# Editing a minibinder against a MoaD/ThiS family protein

The starting design is a helical minibinder of 68 residues that lays its first and third helices against strands and loops of its target, a MoaD/ThiS family protein from Cytophagia. Every structure here is computed, and every verdict on binding comes from a predicted interface rather than a measurement.

Target: MSIYTVLLFGITRDLLKEKSISLELTEPPTASDLLKHLKSSYPALQNLPSLRLAANHQFPEAEDLILPGMEIALIPPVSGG

Starting design: PSEEEERAARVMRRLVQNVLEKMEESEEAAEIRKALKEEGPEERFERMLDTLLRLLEEQRRRAREAQQ

In silico complex, binder last:
Amino acid sequence: MSIYTVLLFGITRDLLKEKSISLELTEPPTASDLLKHLKSSYPALQNLPSLRLAANHQFPEAEDLILPGMEIALIPPVSGG
Amino acid sequence: PSEEEERAARVMRRLVQNVLEKMEESEEAAEIRKALKEEGPEERFERMLDTLLRLLEEQRRRAREAQQ
Repeated sequence: MSIYTVLLFGITRDLLKEKSISLELTEPPTASDLLKHLKSSYPALQNLPSLRLAANHQFPEAEDLILPGMEIALIPPVSGG
Repeated sequence: PSEEEERAARVMRRLVQNVLEKMEESEEAAEIRKALKEEGPEERFERMLDTLLRLLEEQRRRAREAQQ
């Protein structure tokens, strides 16, 4: 079990009423799997059209592994119009 | 500023820096690179990131069209 801390920005903070969230996972997920897991755990995120996962200050490829020591962030679409 | 606010600003600032490295050269990118040297609140860097992500989407769209 490893703990993944995910920083929230923009509308994701408003939707989840948190500045960060924590997940416990037994194995490192891919970026794609982690995003699916977050949307499953927090249904409010499913309505966001261009939600992106950032790790270690970069946007990873879908198949890149996300490790617990990485700085993980959810980056919502910023253009509110 | 709190430790949480500083961390959020640092994460955003670094994300902007790394996206800039993937951008084609442009006056907009150069202006953001210069402005990025100053400290500031998270919201400042979020606006920079929004601009860069729109430009990056446009850059990628043009690349896809060129590779038909």

The binder's A8, V11, M12 and E42 gather around target F9, while its L15, V19, L49 and L53 surround target F59. Salt bridges join binder R10, E42 and E57 to target E71, R13 and R52, respectively. This design is the running best as we begin.

## V11S/R14T/E42F

Q: What does V11S/R14T/E42F do?

A: It is predicted to diminish binding greatly. The binder gives up valine against target F9, arginine against target H57, and the charge that pairs with target R13. No reliable pose emerges, and the three losses cannot be separated.

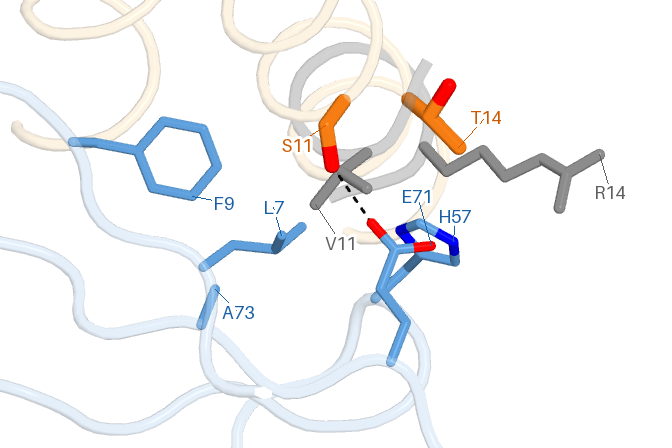
V11S and R14T near target F9 and H57, with old side chains gray, new ones orange and target residues blue. Here and below, any dashes link polar atoms that lie close in one sampled model; only those that persist from model to model count as bonds in the text.

## R14E/L15I/E42L

Q: How does R14E/L15I/E42L compare with the running best?

A: Predicted binding is about the same, so the edits are not kept. Binder E14 still meets target H57, while I15 holds target H57 and F59 but releases A54, Q58 and I75. Binder L42 stays on target F9 without the salt bridge. New contacts may compensate: binder E5 pairs with target R13 and K19, and binder E46 hydrogen-bonds to the backbone of target G10.

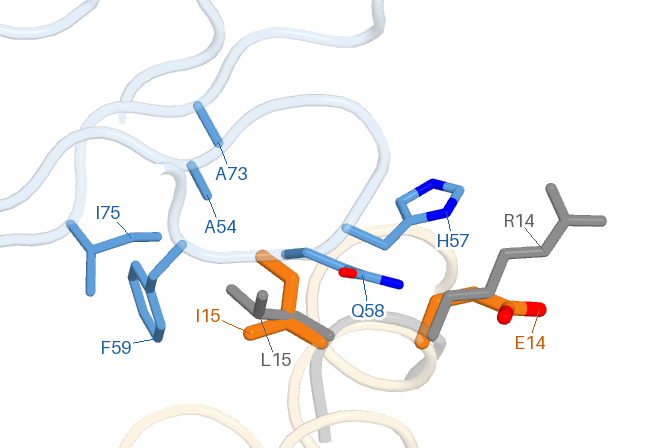
L15I and R14E beside target H57, Q58 and F59.

## L15R/K22F/E46F

Q: What follows from L15R/K22F/E46F?

A: This mutant is a far poorer predicted binder, with no dependable placement. Binder K22 and E46 only graze the target, but L15 nestles among target A54, F59 and I75. A charge in that greasy patch is a plausible cause, though it is not tested alone.

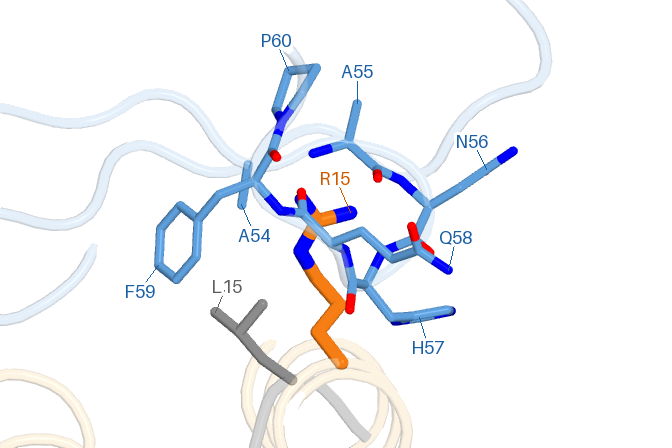
L15R, laid onto the earlier design's pose, near target A54, H57 and F59.

## R7G/V11E/R14G

Q: Where does R7G/V11E/R14G take the design?

A: Predicted binding is weaker, and the pose is uncertain. Glutamate replaces a nonpolar neighbor of target F9. The glycines remove side chains that brush target L7 and E71 or lean on target H57, and may also loosen the first helix.

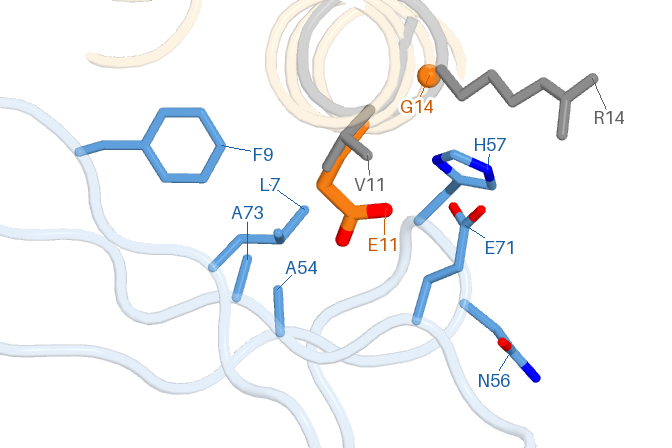
V11E and R14G with target L7, F9 and H57.

## M12W/N18L/E46M

Q: How does M12W/N18L/E46M fare?

A: Predicted binding is much weaker. Tryptophan may be too bulky where binder M12 fits against target F9 and I75, and a leucine side chain cannot reproduce binder N18's hydrogen bond to the backbone of target H57. Without a trustworthy pose, both remain inferences.

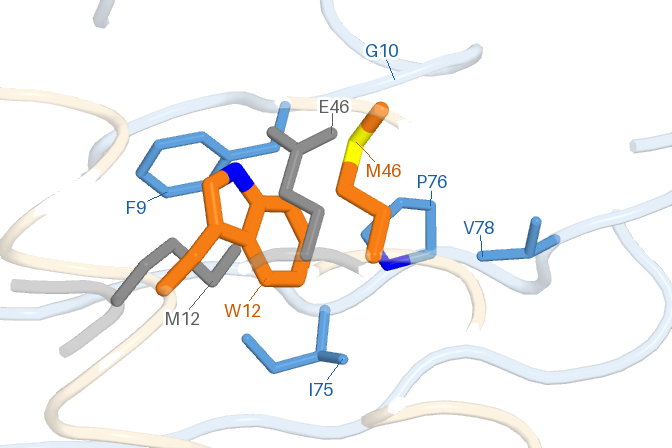
M12W and E46M near target F9, G10 and I75.

## E42D/D50E

Q: What happens with E42D/D50E?

A: Predicted binding is essentially unchanged, and the starting design remains the running best. Both third-helix edits preserve charge. Binder D42 still reaches target F9 and R13, and binder E50 still touches target V78, suggesting some tolerance for length. Binder N18 does slip off target Q58.

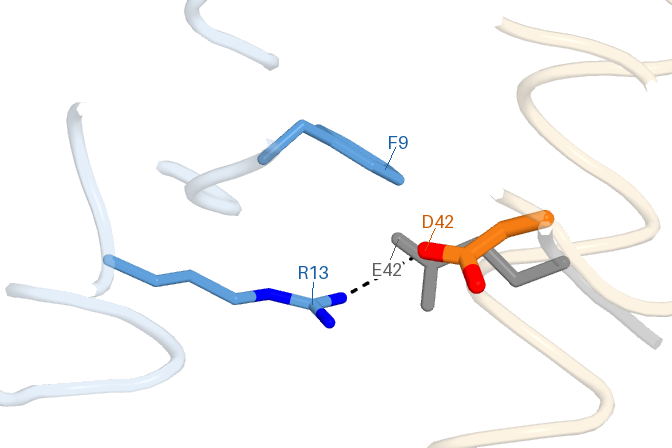
E42D beside target F9 and R13.

## R14Y/E42W/L49M

Q: And R14Y/E42W/L49M?

A: It is a much poorer predicted binder and cannot be placed with confidence. Tryptophan forfeits the salt bridge to target R13, while the other edits alter neighbors of target H57 and F59. The mutant carrying E42L tolerates losing that bridge, so aromatic bulk is a likelier suspect than lost charge alone.

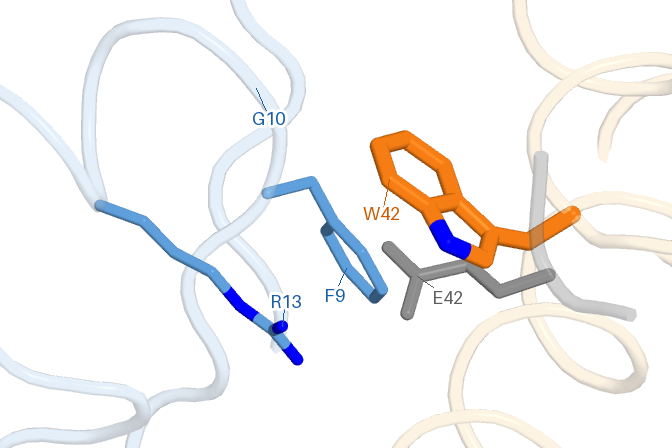
E42W near target F9, G10 and R13.

## R7K/A8L/M12R

Q: What is the effect of R7K/A8L/M12R?

A: The set is predicted to diminish binding sharply, leaving no credible pose. R7K conserves charge, but the other edits change residues lying on target F9. Leucine may crowd that ring, and arginine brings charge where methionine offers a nonpolar surface.

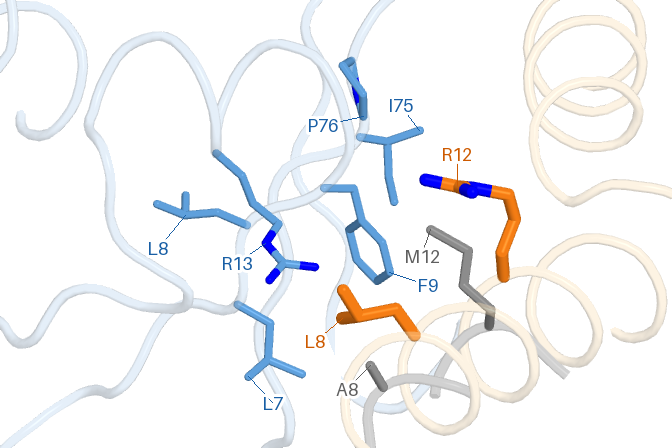
A8L and M12R with target F9, R13 and I75.

## R14Y/N18D/L49A

Q: How does R14Y/N18D/L49A turn out?

A: Predicted binding is far weaker. Binder R14 and N18 both engage target H57 before the change, and alanine probably falls short of target F59, which binder L49 covers. The mutant's placement is too doubtful to show which matters most.

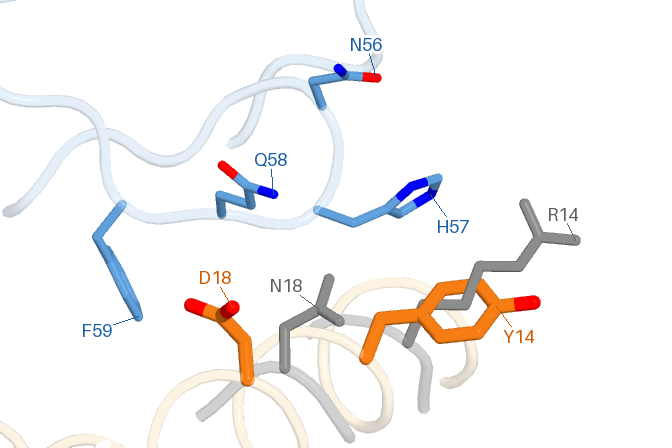
N18D and R14Y beside target H57, Q58 and F59.

## V11D/E57Q

Q: What should we expect of V11D/E57Q?

A: This pair makes a far poorer predicted binder, with an unresolved pose. Aspartate puts charge at a site facing target F9, and glutamine cannot keep the salt bridge to target R52. Every mutant with a polar residue at binder position 11 has fared poorly, though always alongside other edits.

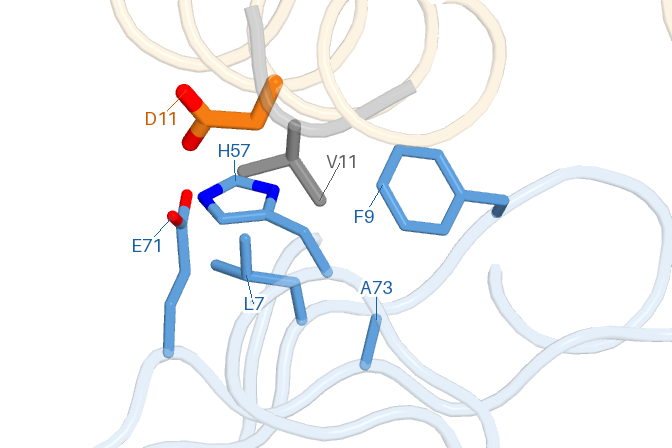
V11D near target L7, F9 and E71.

## E4W/N18Y/V19F

Q: What comes of E4W/N18Y/V19F?

A: It is predicted to diminish binding severely. Large rings replace the first-helix residues that meet target K19, H57, Q58 and F59. They may keep the helix from settling, but there is no firm pose to confirm it.

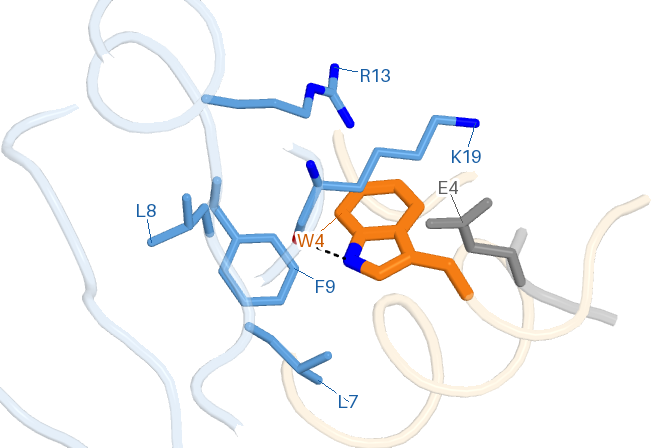
E4W with target F9, R13 and K19.

## M12A/R14K

Q: How does M12A/R14K perform?

A: The mutant is a poorer predicted binder, and its position is unclear. Lysine keeps the charge beside target H57, whereas alanine removes most of the side chain touching target F9 and I75. Lost nonpolar contact is a reasonable guess.

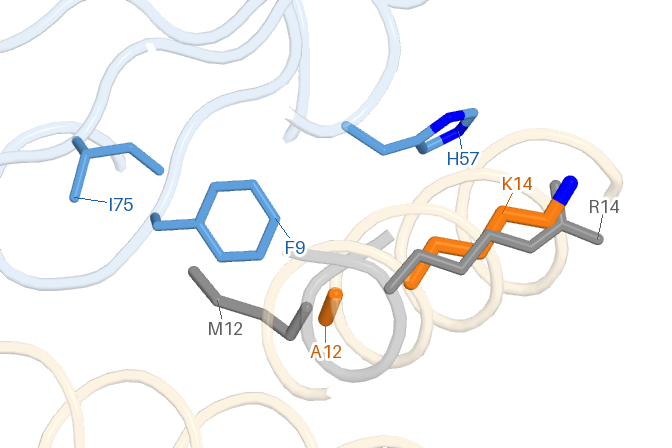
M12A and R14K near target F9, H57 and I75.

## A8Y/L49M/D50W

Q: What does A8Y/L49M/D50W bring?

A: Predicted binding is weaker. Binder Y8 stays on target F9, M49 adds target I75 to F59, and W50 spreads from target V78 to S50 and P77. However, the binder shifts: its E4 gains a salt bridge to target R13 and its R14 a hydrogen bond to target H57, but its M12 and E42 leave target F9 and its N18 leaves target Q58. Those losses may outweigh the gains.

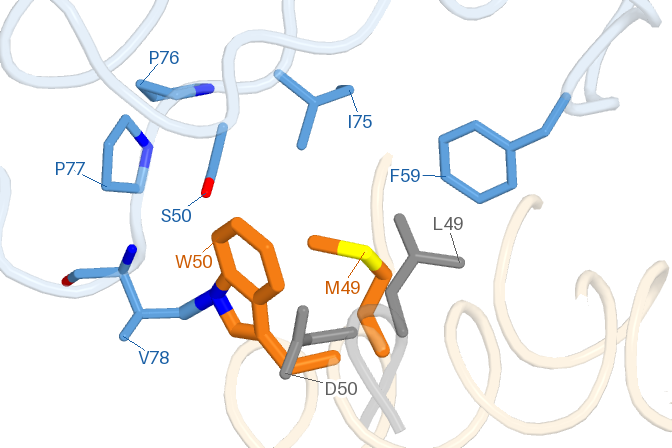
D50W and L49M near target F59, I75 and V78, with the old binder laid onto the new pose.

## A8M/V11I/V19F

Q: What about A8M/V11I/V19F?

A: Predicted binding is much weaker, with no convincing pose. All three edits stay nonpolar but enlarge residues already touching target F9 or F59. Fit seems to matter here as well as greasiness.

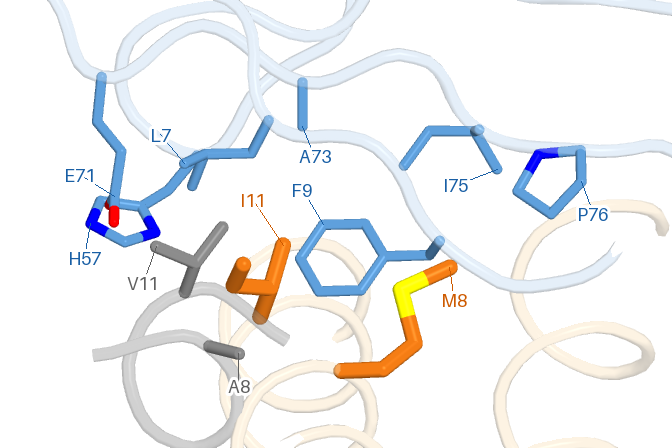
V11I and A8M beside target L7, F9 and I75.

## R14L/L15I

Q: How does R14L/L15I compare?

A: It is predicted to boost binding, and both edits pass into the running best. Binder L14 keeps the contact with target H57, while I15 retains target H57 and F59 but loses A54, Q58 and I75. The contacts alone do not explain the gain. Leucine may suit the histidine ring, since I15 brings no net gain alongside E14 and L42, but neither edit is isolated.

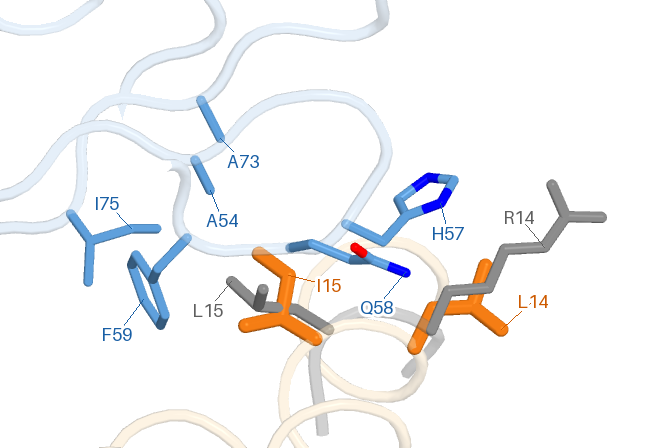
L15I and R14L with target H57, Q58 and F59.

## K34R/E42L/F45L

Q: What does K34R/E42L/F45L do to the running best?

A: The result is a better predicted binder, and all three edits are kept. Binder L42 offers target F9 a nonpolar partner and drops the bridge to target R13. Binder E5 now pairs with target R13 and K19, as in the earlier E42L mutant, and binder L49 reaches target I75. Positions 34 and 45, on the binder's second and third helices, make no lasting target contact before or after, though they could help indirectly.

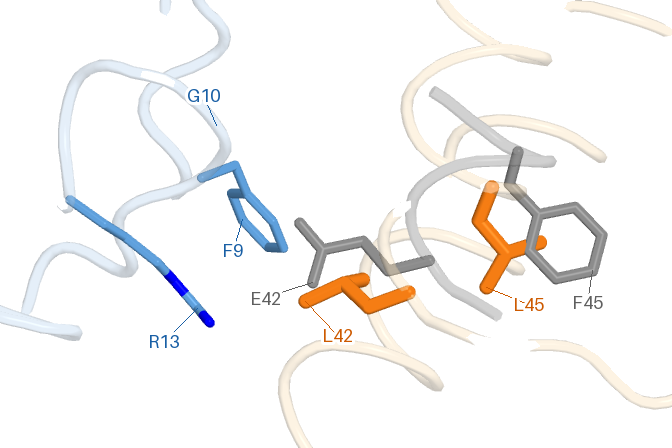
E42L and F45L near target F9, G10 and R13.

## What this target wants

The best design overall carries R14L/L15I/K34R/E42L/F45L, and its predicted binding is far stronger than the starting design's, with a confidently modelled interface.

Final design: PSEEEERAARVMRLIVQNVLEKMEESEEAAEIRRALKEEGPLERLERMLDTLLRLLEEQRRRAREAQQ

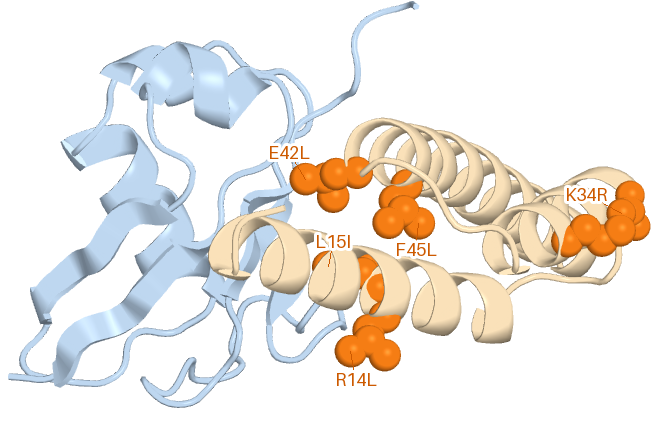
The whole final complex, with the target pale blue, the binder pale orange and side chains that differ from the start as orange spheres.

The predictions favor modestly sized nonpolar side chains around the target's rings: binder A8, M12 and L42 on target F9, binder I15, V19, L49 and L53 on target F59, and binder L14 and I15 on target H57. Binder V11 adds a nonpolar contact with target L7.

Around this core, they favor complementary polar groups. Binder E5 pairs with target R13 and K19, binder R7 and R10 pair with target E71, and binder N18 and E46 hydrogen-bond to the target backbone at H57 and G10.

Because the edits come in groups, the warnings are tentative. On the binder, the predictions disfavor polar residues at 11, arginine at 12 or 15, alanine at 12 or 49, replacing N18, and added bulk at 8, 12, 19 or 42.